Redesigning a minibinder against HPr kinase/phosphorylase

The surface this binder covered on HPr kinase/phosphorylase from Bacillota was made of helices near the target's C-terminus, a short strand beside them and the neighboring loops. The binder was a 65-residue, three-helix minibinder, and each candidate was built from, and compared with, the best design so far. All structures were modelled, and every gain, loss or tie in binding was computed rather than measured.

Target sequence: MPKSITIGEILNKEQYVQVTGNEDALKRPIYVAEINRPGFELAGFFKHSDFRRIIIFGDKESAFISEMSEARQREIFPFLVNDEVPCIIIAKGNECPPILMEIAKEREFPIFVTEVSTGRVSIELTSILDEALAPETLIHGVFLNIYGKGVIIKGDSGIGKSEIALELVKRGHLLVADDAVELYHLGQSIVGKAPEVLTNLLEIRGIGVIDVSKMFGISSILDKDKVDLIIQLDRWVPSREYTRVGVEENDSTEEILGVKIPKIVVPVSSGRSMSVIIEAAVMNMRLREYGVDSSKEFVERILKNIDKNKE

Starting binder: ETEEERKLNDEAAVAFMSLLMLGKDDPEARKLYRELFEAMDKGDYEEVRRLKEKAEKMLEELRRR

Predicted starting complex, target first:
């Protein structure tokens, strides 16, 4: 089913006053994050019109309408007041044209008036709709911000992901999500966050559920973050050839909602803490982005940054 | 056990990850970082130091290419 959000979920009743339509008008769905200022439609040109968009009338539209004859208004307005259009918003304190109001009342079509400027209405609604309508998925893993990079850590159940996350939090990194990560395609990026019921929580074997914000402070959590890197944890088998499974693909990508994200496969053993290895991976990624003078200086800069995070 | 051992382990972790990320298409680099990780896993500090230094030299060569 296509994602939708209702008019009632996005329009603040304190700012937007409904002047036509019934109570069911608040249940009308919106499927697209685009807004229409209908200049061509008001002039009678409907070729390629997309009627799924919220229509906004501002000063220009109001002025144009004031120069239209009553007959012309009665000819044009019925095309704007149709079942596909979610609503019409009259912005910046403009009055709803009387003929438009008459037609909208007859058709139980919702018109809202607001003092909010046309530009602000457009920007704010587009932002809300982009988030609400963004394609989404859910993955199993841990998501942290490490050295300013959003890092998803994946691996089989029982490999120690949450324990690694706790150690990274203790070292000063930020928790975004444990167990499940909600992922959204926003613009050119993937953004991740915790499901609402799991916000700020870590589940640690033998301890139970920890509220990271209460234990380590609100500076240890991050509400959402852009996904920059995927680290796939894989069990270390000393005699096993890794060329086919993961180590060979360390410049590989994983596609999430149509976006390719860099992926590194990292071995794990039961005898060693993974926090420094993960930190080193992220620092290597960051420093390669900026270029580094020499190999020795490169290593020294990474180690100094890691040492700062031990305390 | 000591601060010096922790520093060696940190340096080895950095060398391991740097080889893994930079030397993905080099069979000698793959062999070396696998040996280094095995030494780290065993806690063999003398072997870790030896392999870490070898890795650091290989990294200098790879970065010059």
């Amino acid at each position: 089913m296509p994602k939708s959000i209702t008019i009632g979920e996005i329009l603040n009743k304190e700012q937007y006053v409904q002047v036509t339509g019934n109570e069911d008008a608040l249940k009308r769905p919106i499927y697209v994050a685009e807004i229409n200022r209908p200049g061509f439609e008001l002039a009678g040109f409907f070729k390629h019109s997309d009627f799924r968009r919220i229509i906004i009338f501002g000063d220009k539209e109001s002025a144009f309408i004031s120069e239209m004859s009553e007959a012309r208004q009665r000819e044009i307005f019925p095309f704007l007041v149709n079942d596909e259009v979610p609503c019409i918003i009259i912005a910046k304190g403009n009055e709803c044209p009387p003929i438009l109001m008459e037609i909208a009342k007859e058709r139980e079509f919702p018109i809202f008036v607001t003092e909010v400027s046309t530009g602000r209405v457009s920007i704010e609604l587009t932002s809300i709709l982009d988030e609400a309508l963004a394609p989404e998925t859910l993955i199993h893993g841990v998501f942290l911000n490490i050295y300013g990079k959003g890092v998803i850590i994946k691996g089989d159940s029982g490999i120690g992901k949450s324990e690694i996350a706790l150690e990274l939090v203790k070292r000063g990194h930020l928790l975004v999500a444990d167990d499940a990560v909600e992922l959204y395609h926003l613009g050119q990026s993937i953004v991740g966050k915790a499901p609402e019921v799991l916000t700020n929580l870590l589940e640690i074997r033998g301890i139970g559920v920890i509220d990271v914000s209460k234990m380590f402070g609100i500076s240890s959590i991050l509400d959402k973050d852009k996904v920059d890197l995927i680290i796939q944890l894989d069990r270390w088998v000393p005699s096993r050839e890794y060329t086919r499974v993961g180590v060979e693909e360390n410049d590989s990508t994983e596609e999430i909602l149509g976006v390719k994200i860099p992926k590194i496969v990292v071995p794990v053993s039961s005898g060693r803490s993974m926090s420094v290895i993960i930190e080193a991976a992220v620092m290597n990624m960051r420093l390669r982005e900026y270029g580094v003078d020499s190999s020795k200086e490169f290593v020294e800069r990474i180690l100094k940054n890691i040492d700062k995070n031990k305390e | 056990e000591t601060e010096e051992e922790r520093k060696l382990n940190d340096e080895a972790a950095v060398a391991f990850m740097s080889l893994l990320m930079l030397g993905k298409d080099d069979p000698e680099a793959r062999k070396l970082y696998r040996e280094l990780f095995e030494a780290m896993d065993k806690g063999d500090y003398e072997e870790v130091r030896r392999l870490k230094e070898k890795a650091e030299k290989m990294l200098e060569e790879l970065r010059r290419r």

The first candidate carried A13V and F16S, both in helix 1, and was predicted to behave as a severely compromised binder. The binder's Ala13 had sat against target Val276 and Ile277, and its Phe16 against Pro267. The variant could not be placed reliably on the target, leaving no new contacts to inspect. Valine may have crowded a snug spot, or serine may have removed needed nonpolar surface.

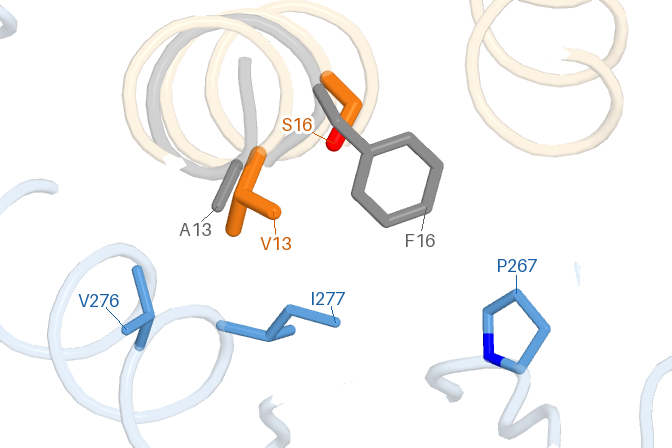
A13V and F16S near target Pro267, Val276 and Ile277, with old side chains in gray, new ones in orange and target residues in blue. Here and below, any dashes link polar atoms that lie close in one sampled model; the text follows the consensus of the predictions, so the two can differ.

As a result of D10Y and D41G, tried next, much of the predicted affinity was lost. Asp10 in binder helix 1 had touched target Val276, while Asp41 in helix 2 had hydrogen-bonded to Ser269. No trustworthy complex emerged. Glycine cannot make that side-chain bond and tends to loosen helices, but the bulky tyrosine could equally have been responsible.

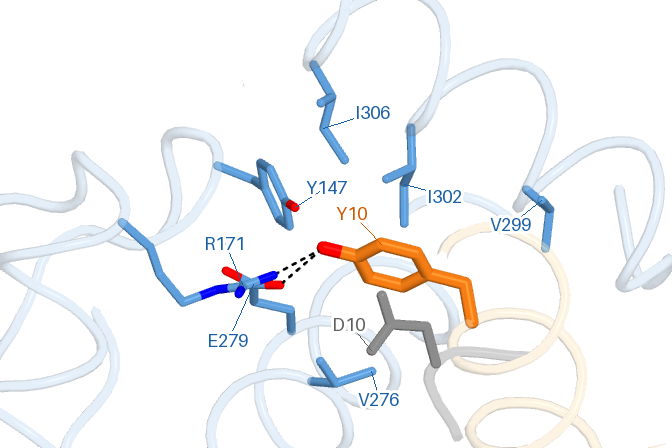
D10Y with target residues including Val276, Glu279, Ile302 and Ile306.

D10E and D41E, at the same two binder positions, were computed to be strongly unfavorable for binding. Each kept its negative charge and grew by one methylene, yet the binder's placement became uncertain. Keeping the charges was evidently not enough, though the old contacts with target Val276 and Ser269 did not explain so large a drop.

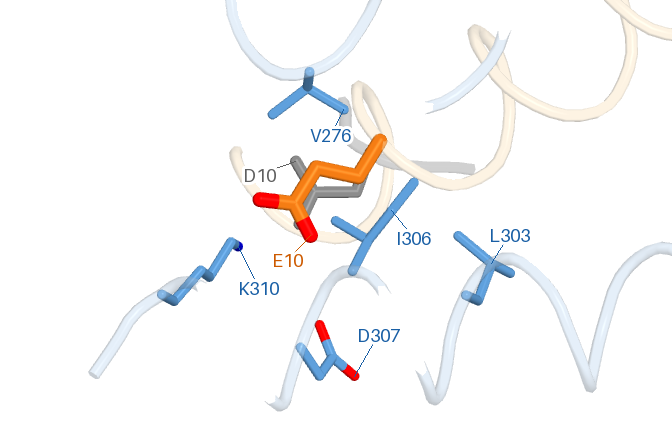
D10E laid onto the earlier design's pose, near target Val276, Leu303, Ile306, Asp307 and Lys310.

Predicted binding under Y33F and L59V was badly impaired. The binder's Tyr33, in helix 2, had rested on target Val247, whereas Leu59 in helix 3 had no consistent contact with the target. The model gave no dependable arrangement for this variant. Losing the tyrosine hydroxyl may have mattered, or the smaller, beta-branched valine may have unsettled the binder's own fold.

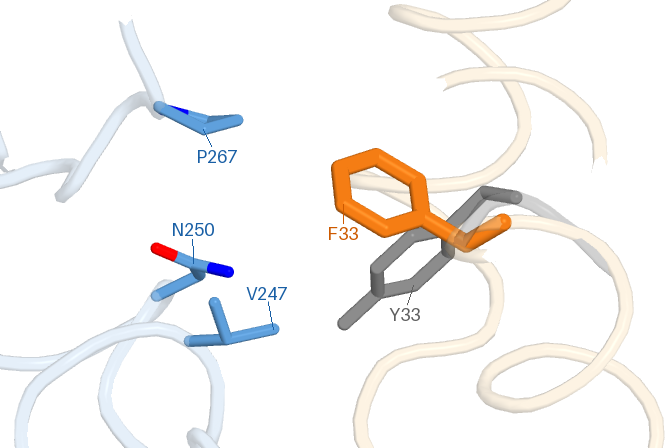
Y33F superimposed on the earlier design's pose, beside target Val247, Asn250 and Pro267.

Scoring F16L with R63G suggested far poorer binding, with no credible docked structure. The binder's Phe16 had covered target Pro267, and Arg63, near the end of helix 3, had leaned on Ser295. Leucine lacks the flat face that stacks well on proline and glycine has no side chain, so the pair may have weakened separate parts of the interface at once.

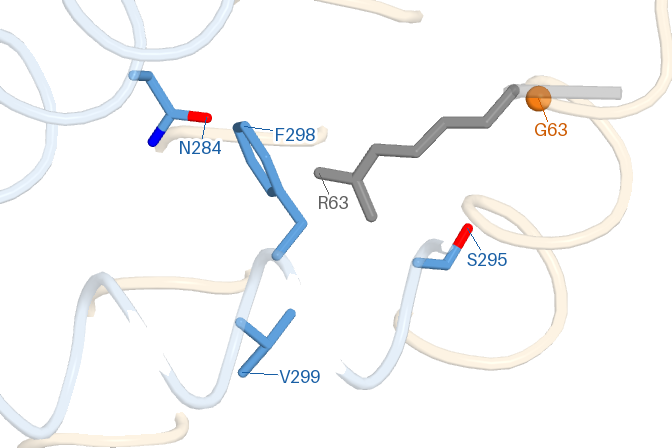
R63G laid onto the earlier design's pose, near target Asn284, Ser295, Phe298 and Val299.

For F16M with G43D, predicted binding moved neither up nor down, although the binder shifted on the target. Met16 met target Ile277 instead of Pro267, which the binder's Leu20 now covered. In a binder loop, Gly43 had only grazed target Arg272, and Asp43 formed a salt bridge with it. Meanwhile the binder's Met17 lost Val266 and Ile277, and its Asp10 left Val276 and lay near the like-charged Glu279. Gains and losses apparently cancelled, and the starting design stayed the best so far.

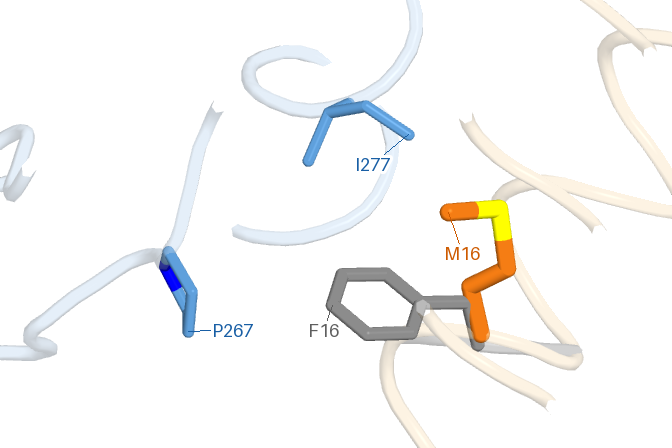
F16M with target Pro267 and Ile277.

The candidate with L22I and D41M behaved as a weaker binder in the prediction. At binder position 22 in helix 1, a faint contact with target Arg288 gave way to equally faint ones with Asn284 and Phe298. Met41 lay against target Trp236 and Ser269 but no longer made the hydrogen bond to the serine. Losing that bond was a plausible cost, and a new salt bridge from binder Arg34 to target Glu248 did not rescue the pair.

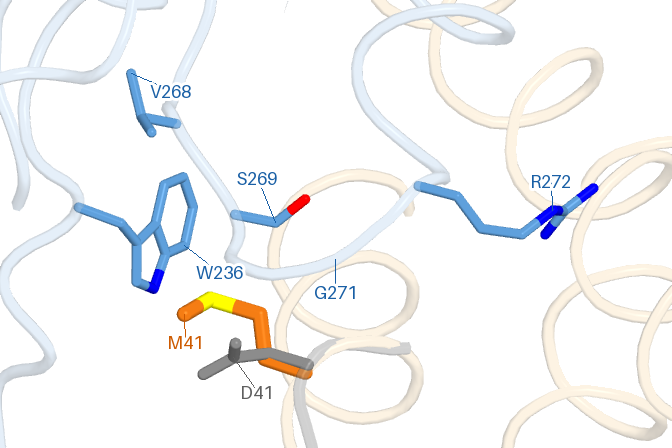
D41M among target Trp236, Val268, Ser269, Gly271 and Arg272.

With L20I and F37I, expected affinity fell steeply and the binder found no well-defined position. Its Leu20 in helix 1 had only brushed the target strand at Ile264, Val265 and Pro267, but Phe37 in helix 2 had nestled against Trp236, Pro267 and Ser269. Isoleucine probably could not replace a broad ring there, although two new beta-branched residues might also have strained the helices.

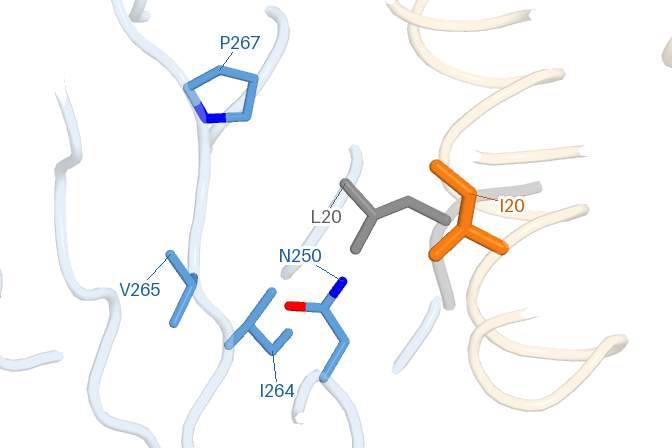
L20I placed on the earlier design's pose, near target Asn250, Ile264, Val265 and Pro267.

M21W and G43A together were predicted to be unfavorable for binding. Met21 in binder helix 1 had fitted among target Ile264, Ala281, Asn284 and Met285, with a backbone hydrogen bond to Arg288. Tryptophan reached Val247 and still touched Arg288, but lost Ala281 and that bond, and the binder's Ser18 lost its hydrogen bond to Asn284. Ala43 made no lasting target contact. The rigid indole may have been too large to settle where flexible methionine had.

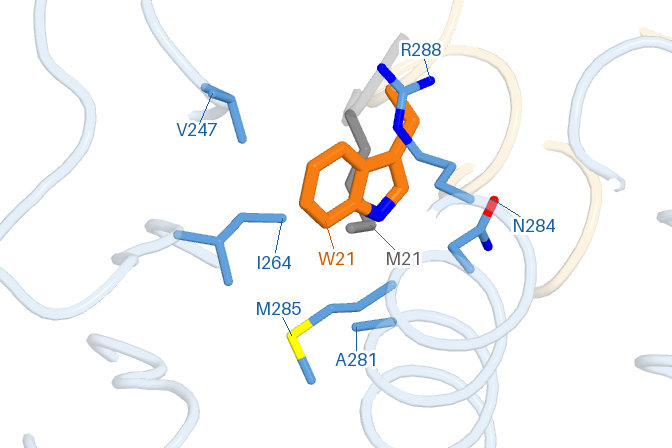
M21W with target Val247, Ile264, Ala281, Asn284, Met285 and Arg288.

Under F16L combined with F37I, modelled binding was greatly impaired, and no reliable complex was obtained. Both binder phenylalanines had touched target Pro267, so this candidate removed the aromatic cover on that proline. Each edit had already appeared in a poor candidate, which strengthened the suspicion against branched aliphatic replacements without isolating either.

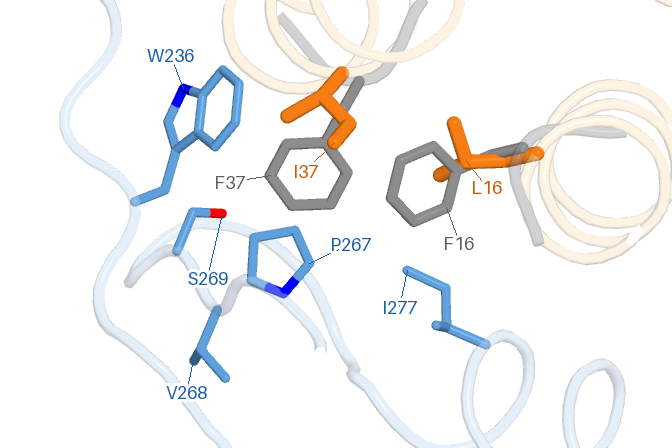
F37I and F16L laid onto the earlier design's pose, near target Trp236, Pro267, Ser269 and Ile277.

The calculation for S18Q with M21Y pointed to much poorer binding and left the docking unresolved. These binder residues, a turn apart in helix 1, had hydrogen-bonded to target Asn284 and, through the backbone of Met21, to Arg288. Enlarging both may have held the helix too far away to make either bond.

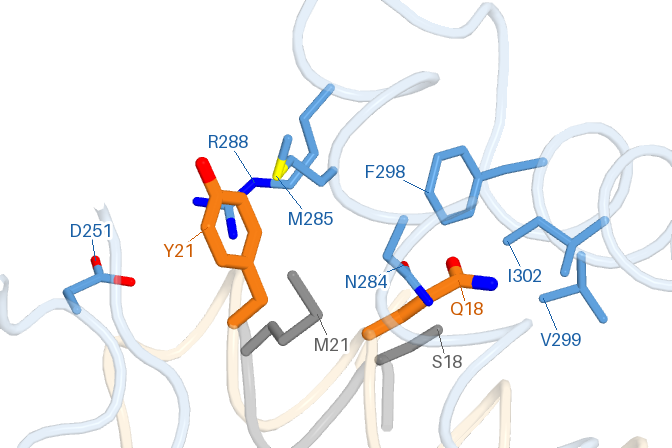
M21Y and S18Q superimposed on the earlier design's pose, with target residues including Asn284, Met285, Arg288 and Phe298.

For E1M with S18D, the predicted direction was sharply downward, again without a dependable complex. The binder's terminal Glu1 had no regular contact with the target, so suspicion fell mainly on Ser18. Aspartate cannot donate a hydrogen bond to target Asn284 as a hydroxyl can, and its charge would be costly to bury.

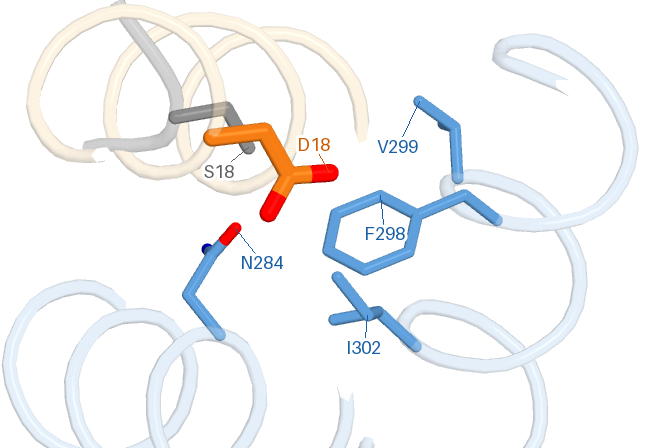
S18D laid onto the earlier design's pose, near target Asn284, Phe298, Val299 and Ile302.

The variant with Y45F and E56F, both in helix 3, was predicted to behave as an improved binder. Position 45 stayed off the target before and after. Glu56 had also lacked a stable contact, but Phe56 reached target Val299. Adding nonpolar contact on this target helix was the likelier explanation, though Phe45 might have helped within the binder. The binder's Arg6 also came near the like-charged target Lys310. Both edits were carried forward into a new best design so far.

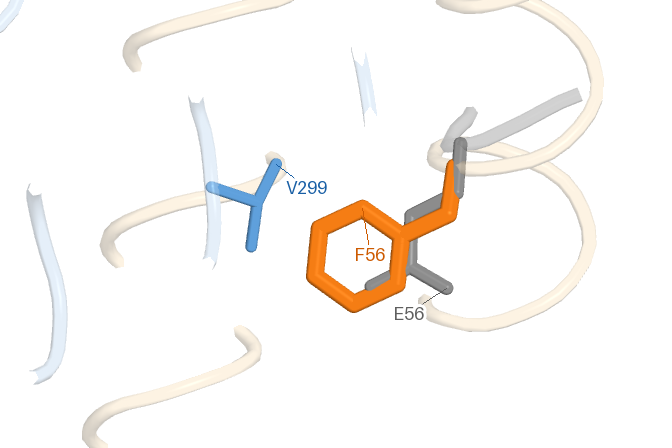
E56F with target Val299.

When R30Q and R34Y were added in helix 2, predicted affinity was lost. In the updated complex, binder Arg30 had touched target Thr243 and Arg34 had lain on Trp236. Gln30 only skimmed Arg244, while Tyr34 kept Trp236 and added Tyr242. The binder's Glu38 gained Trp236 and a hydrogen bond to Ser239, but its Arg63 slipped off Phe298. The contacts did not clearly explain the decline, though removing two positive charges near acidic target residues may have contributed.

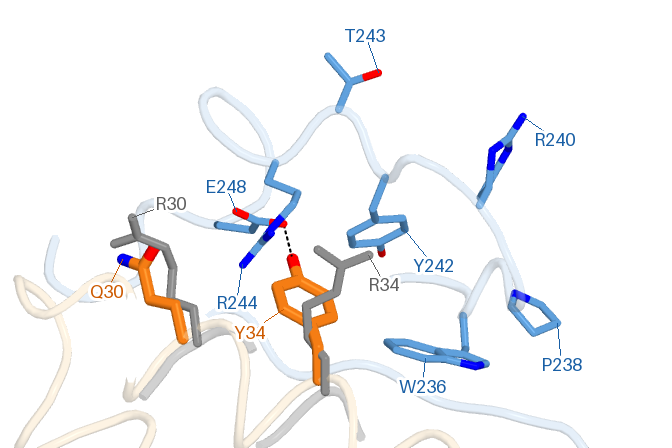
R34Y and R30Q with target residues including Trp236, Tyr242, Thr243, Arg244 and Glu248.

M21F with R34E came out as unfavorable for predicted binding. Binder Phe21 kept methionine's target neighbors but lost the backbone hydrogen bond to Arg288, as tryptophan had. Glu34 still touched target Trp236, with the charge reversed. In helix 3, Glu60 lost target Ser295 and Arg63 lost Phe298. Every aromatic tried at position 21 had now accompanied a decline, suggesting that rings fitted poorly, although each came with a second edit.

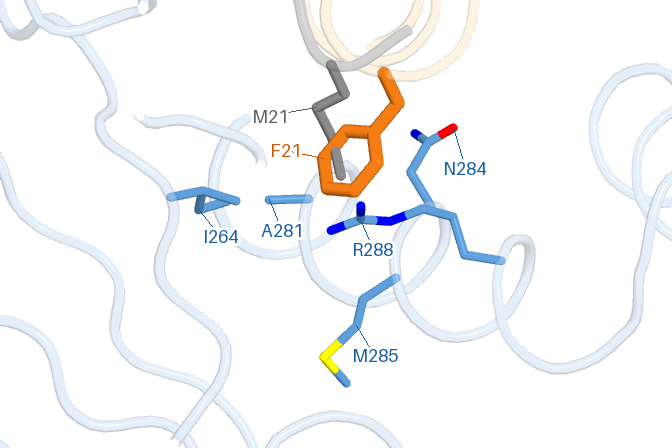
M21F with target Ile264, Ala281, Asn284, Met285 and Arg288.

Binding under L22R and E60L was predicted to be impaired. The binder's Leu22 had lightly touched target Arg288; Arg22 reached Phe298 but put a positive charge beside that arginine. Leu60 kept the Ser295 contact made by Glu60 and added target Lys296, while binder Arg63 lost Phe298. Charge repulsion was one likely cost, and leucine also offered nothing polar to a serine and a lysine.

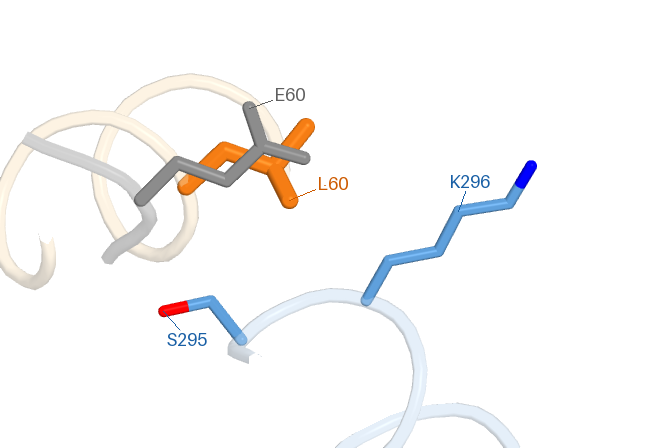
E60L with target Ser295 and Lys296.

Scoring M17I with D41Q suggested better binding. Ile17 in binder helix 1 touched the same target residues as Met17, namely Val266, Ile277, Ala280 and Ala281, perhaps filling the hollow with less flexibility to give up. Gln41 kept the hydrogen bond to target Ser269 and also lay snugly against it. Elsewhere, binder Glu60 gained a hydrogen bond to Ser295, and Asp10 left Val276. Neither edit could be credited alone, and both were kept.

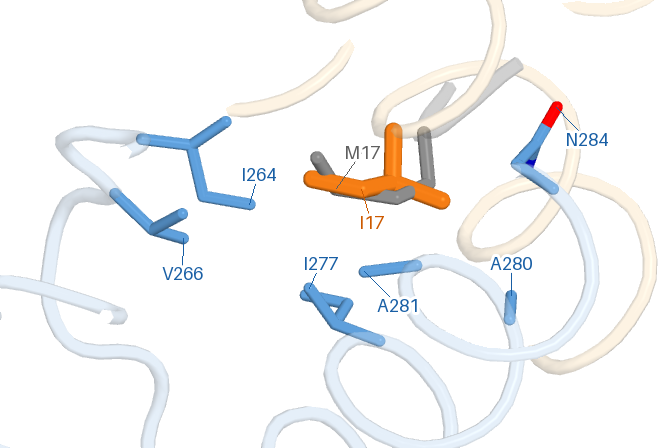
M17I with target Ile264, Val266, Ile277, Ala280, Ala281 and Asn284.

That candidate was the best overall, carrying M17I, D41Q, Y45F and E56F. Its interface was modelled with confidence, and its predicted binding was far better than that of the starting design.

Final binder: ETEEERKLNDEAAVAFISLLMLGKDDPEARKLYRELFEAMQKGDFEEVRRLKEKAFKMLEELRRR

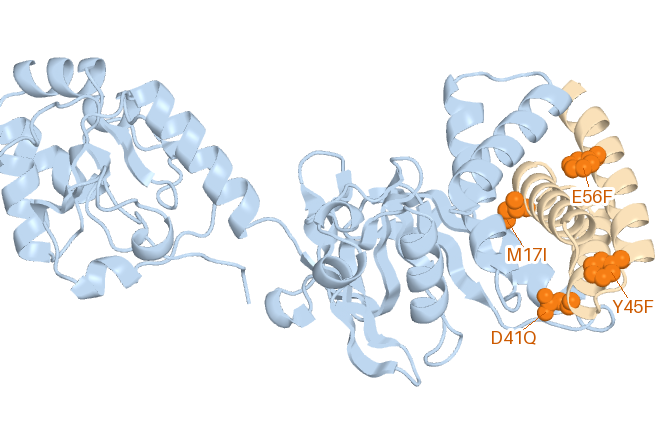
The whole final complex, with the target in pale blue, the binder in pale orange and side chains that differ from the start as orange spheres.

Taken together, the predictions favored a nonpolar face on binder helix 1: small Ala13 against target Val276, Val14 against Ile302 and Leu303, Ile17 in the hollow around Ala280, and flexible Met21 between Ile264, Ala281 and Asn284. They favored phenylalanines at 16 and 37 around target Pro267, with methionine tolerated at 16 in one shifted complex, and a helix 3 that reached Val299 with Phe56.

Around that core, the favored polar residues were Ser18 for target Asn284, Gln41 for Ser269 and Glu60 for Ser295. In the final model, binder Asp10 and Arg34 also formed salt bridges with target Lys310 and Glu249, and Arg63 lay against Ser295 and Phe298.

Since edits always came in pairs, the cautions are inferences. The predictions argued against rings at binder position 21, larger or charged residues at 18, leucine or serine at 16, isoleucine at 37, a positive charge beside target Arg288, and side chains at 41 unable to hydrogen-bond to Ser269. Even conservative swaps sometimes accompanied large predicted losses, so the models favored keeping the close fit and hydrogen bonds intact while adding nonpolar contact at the edge.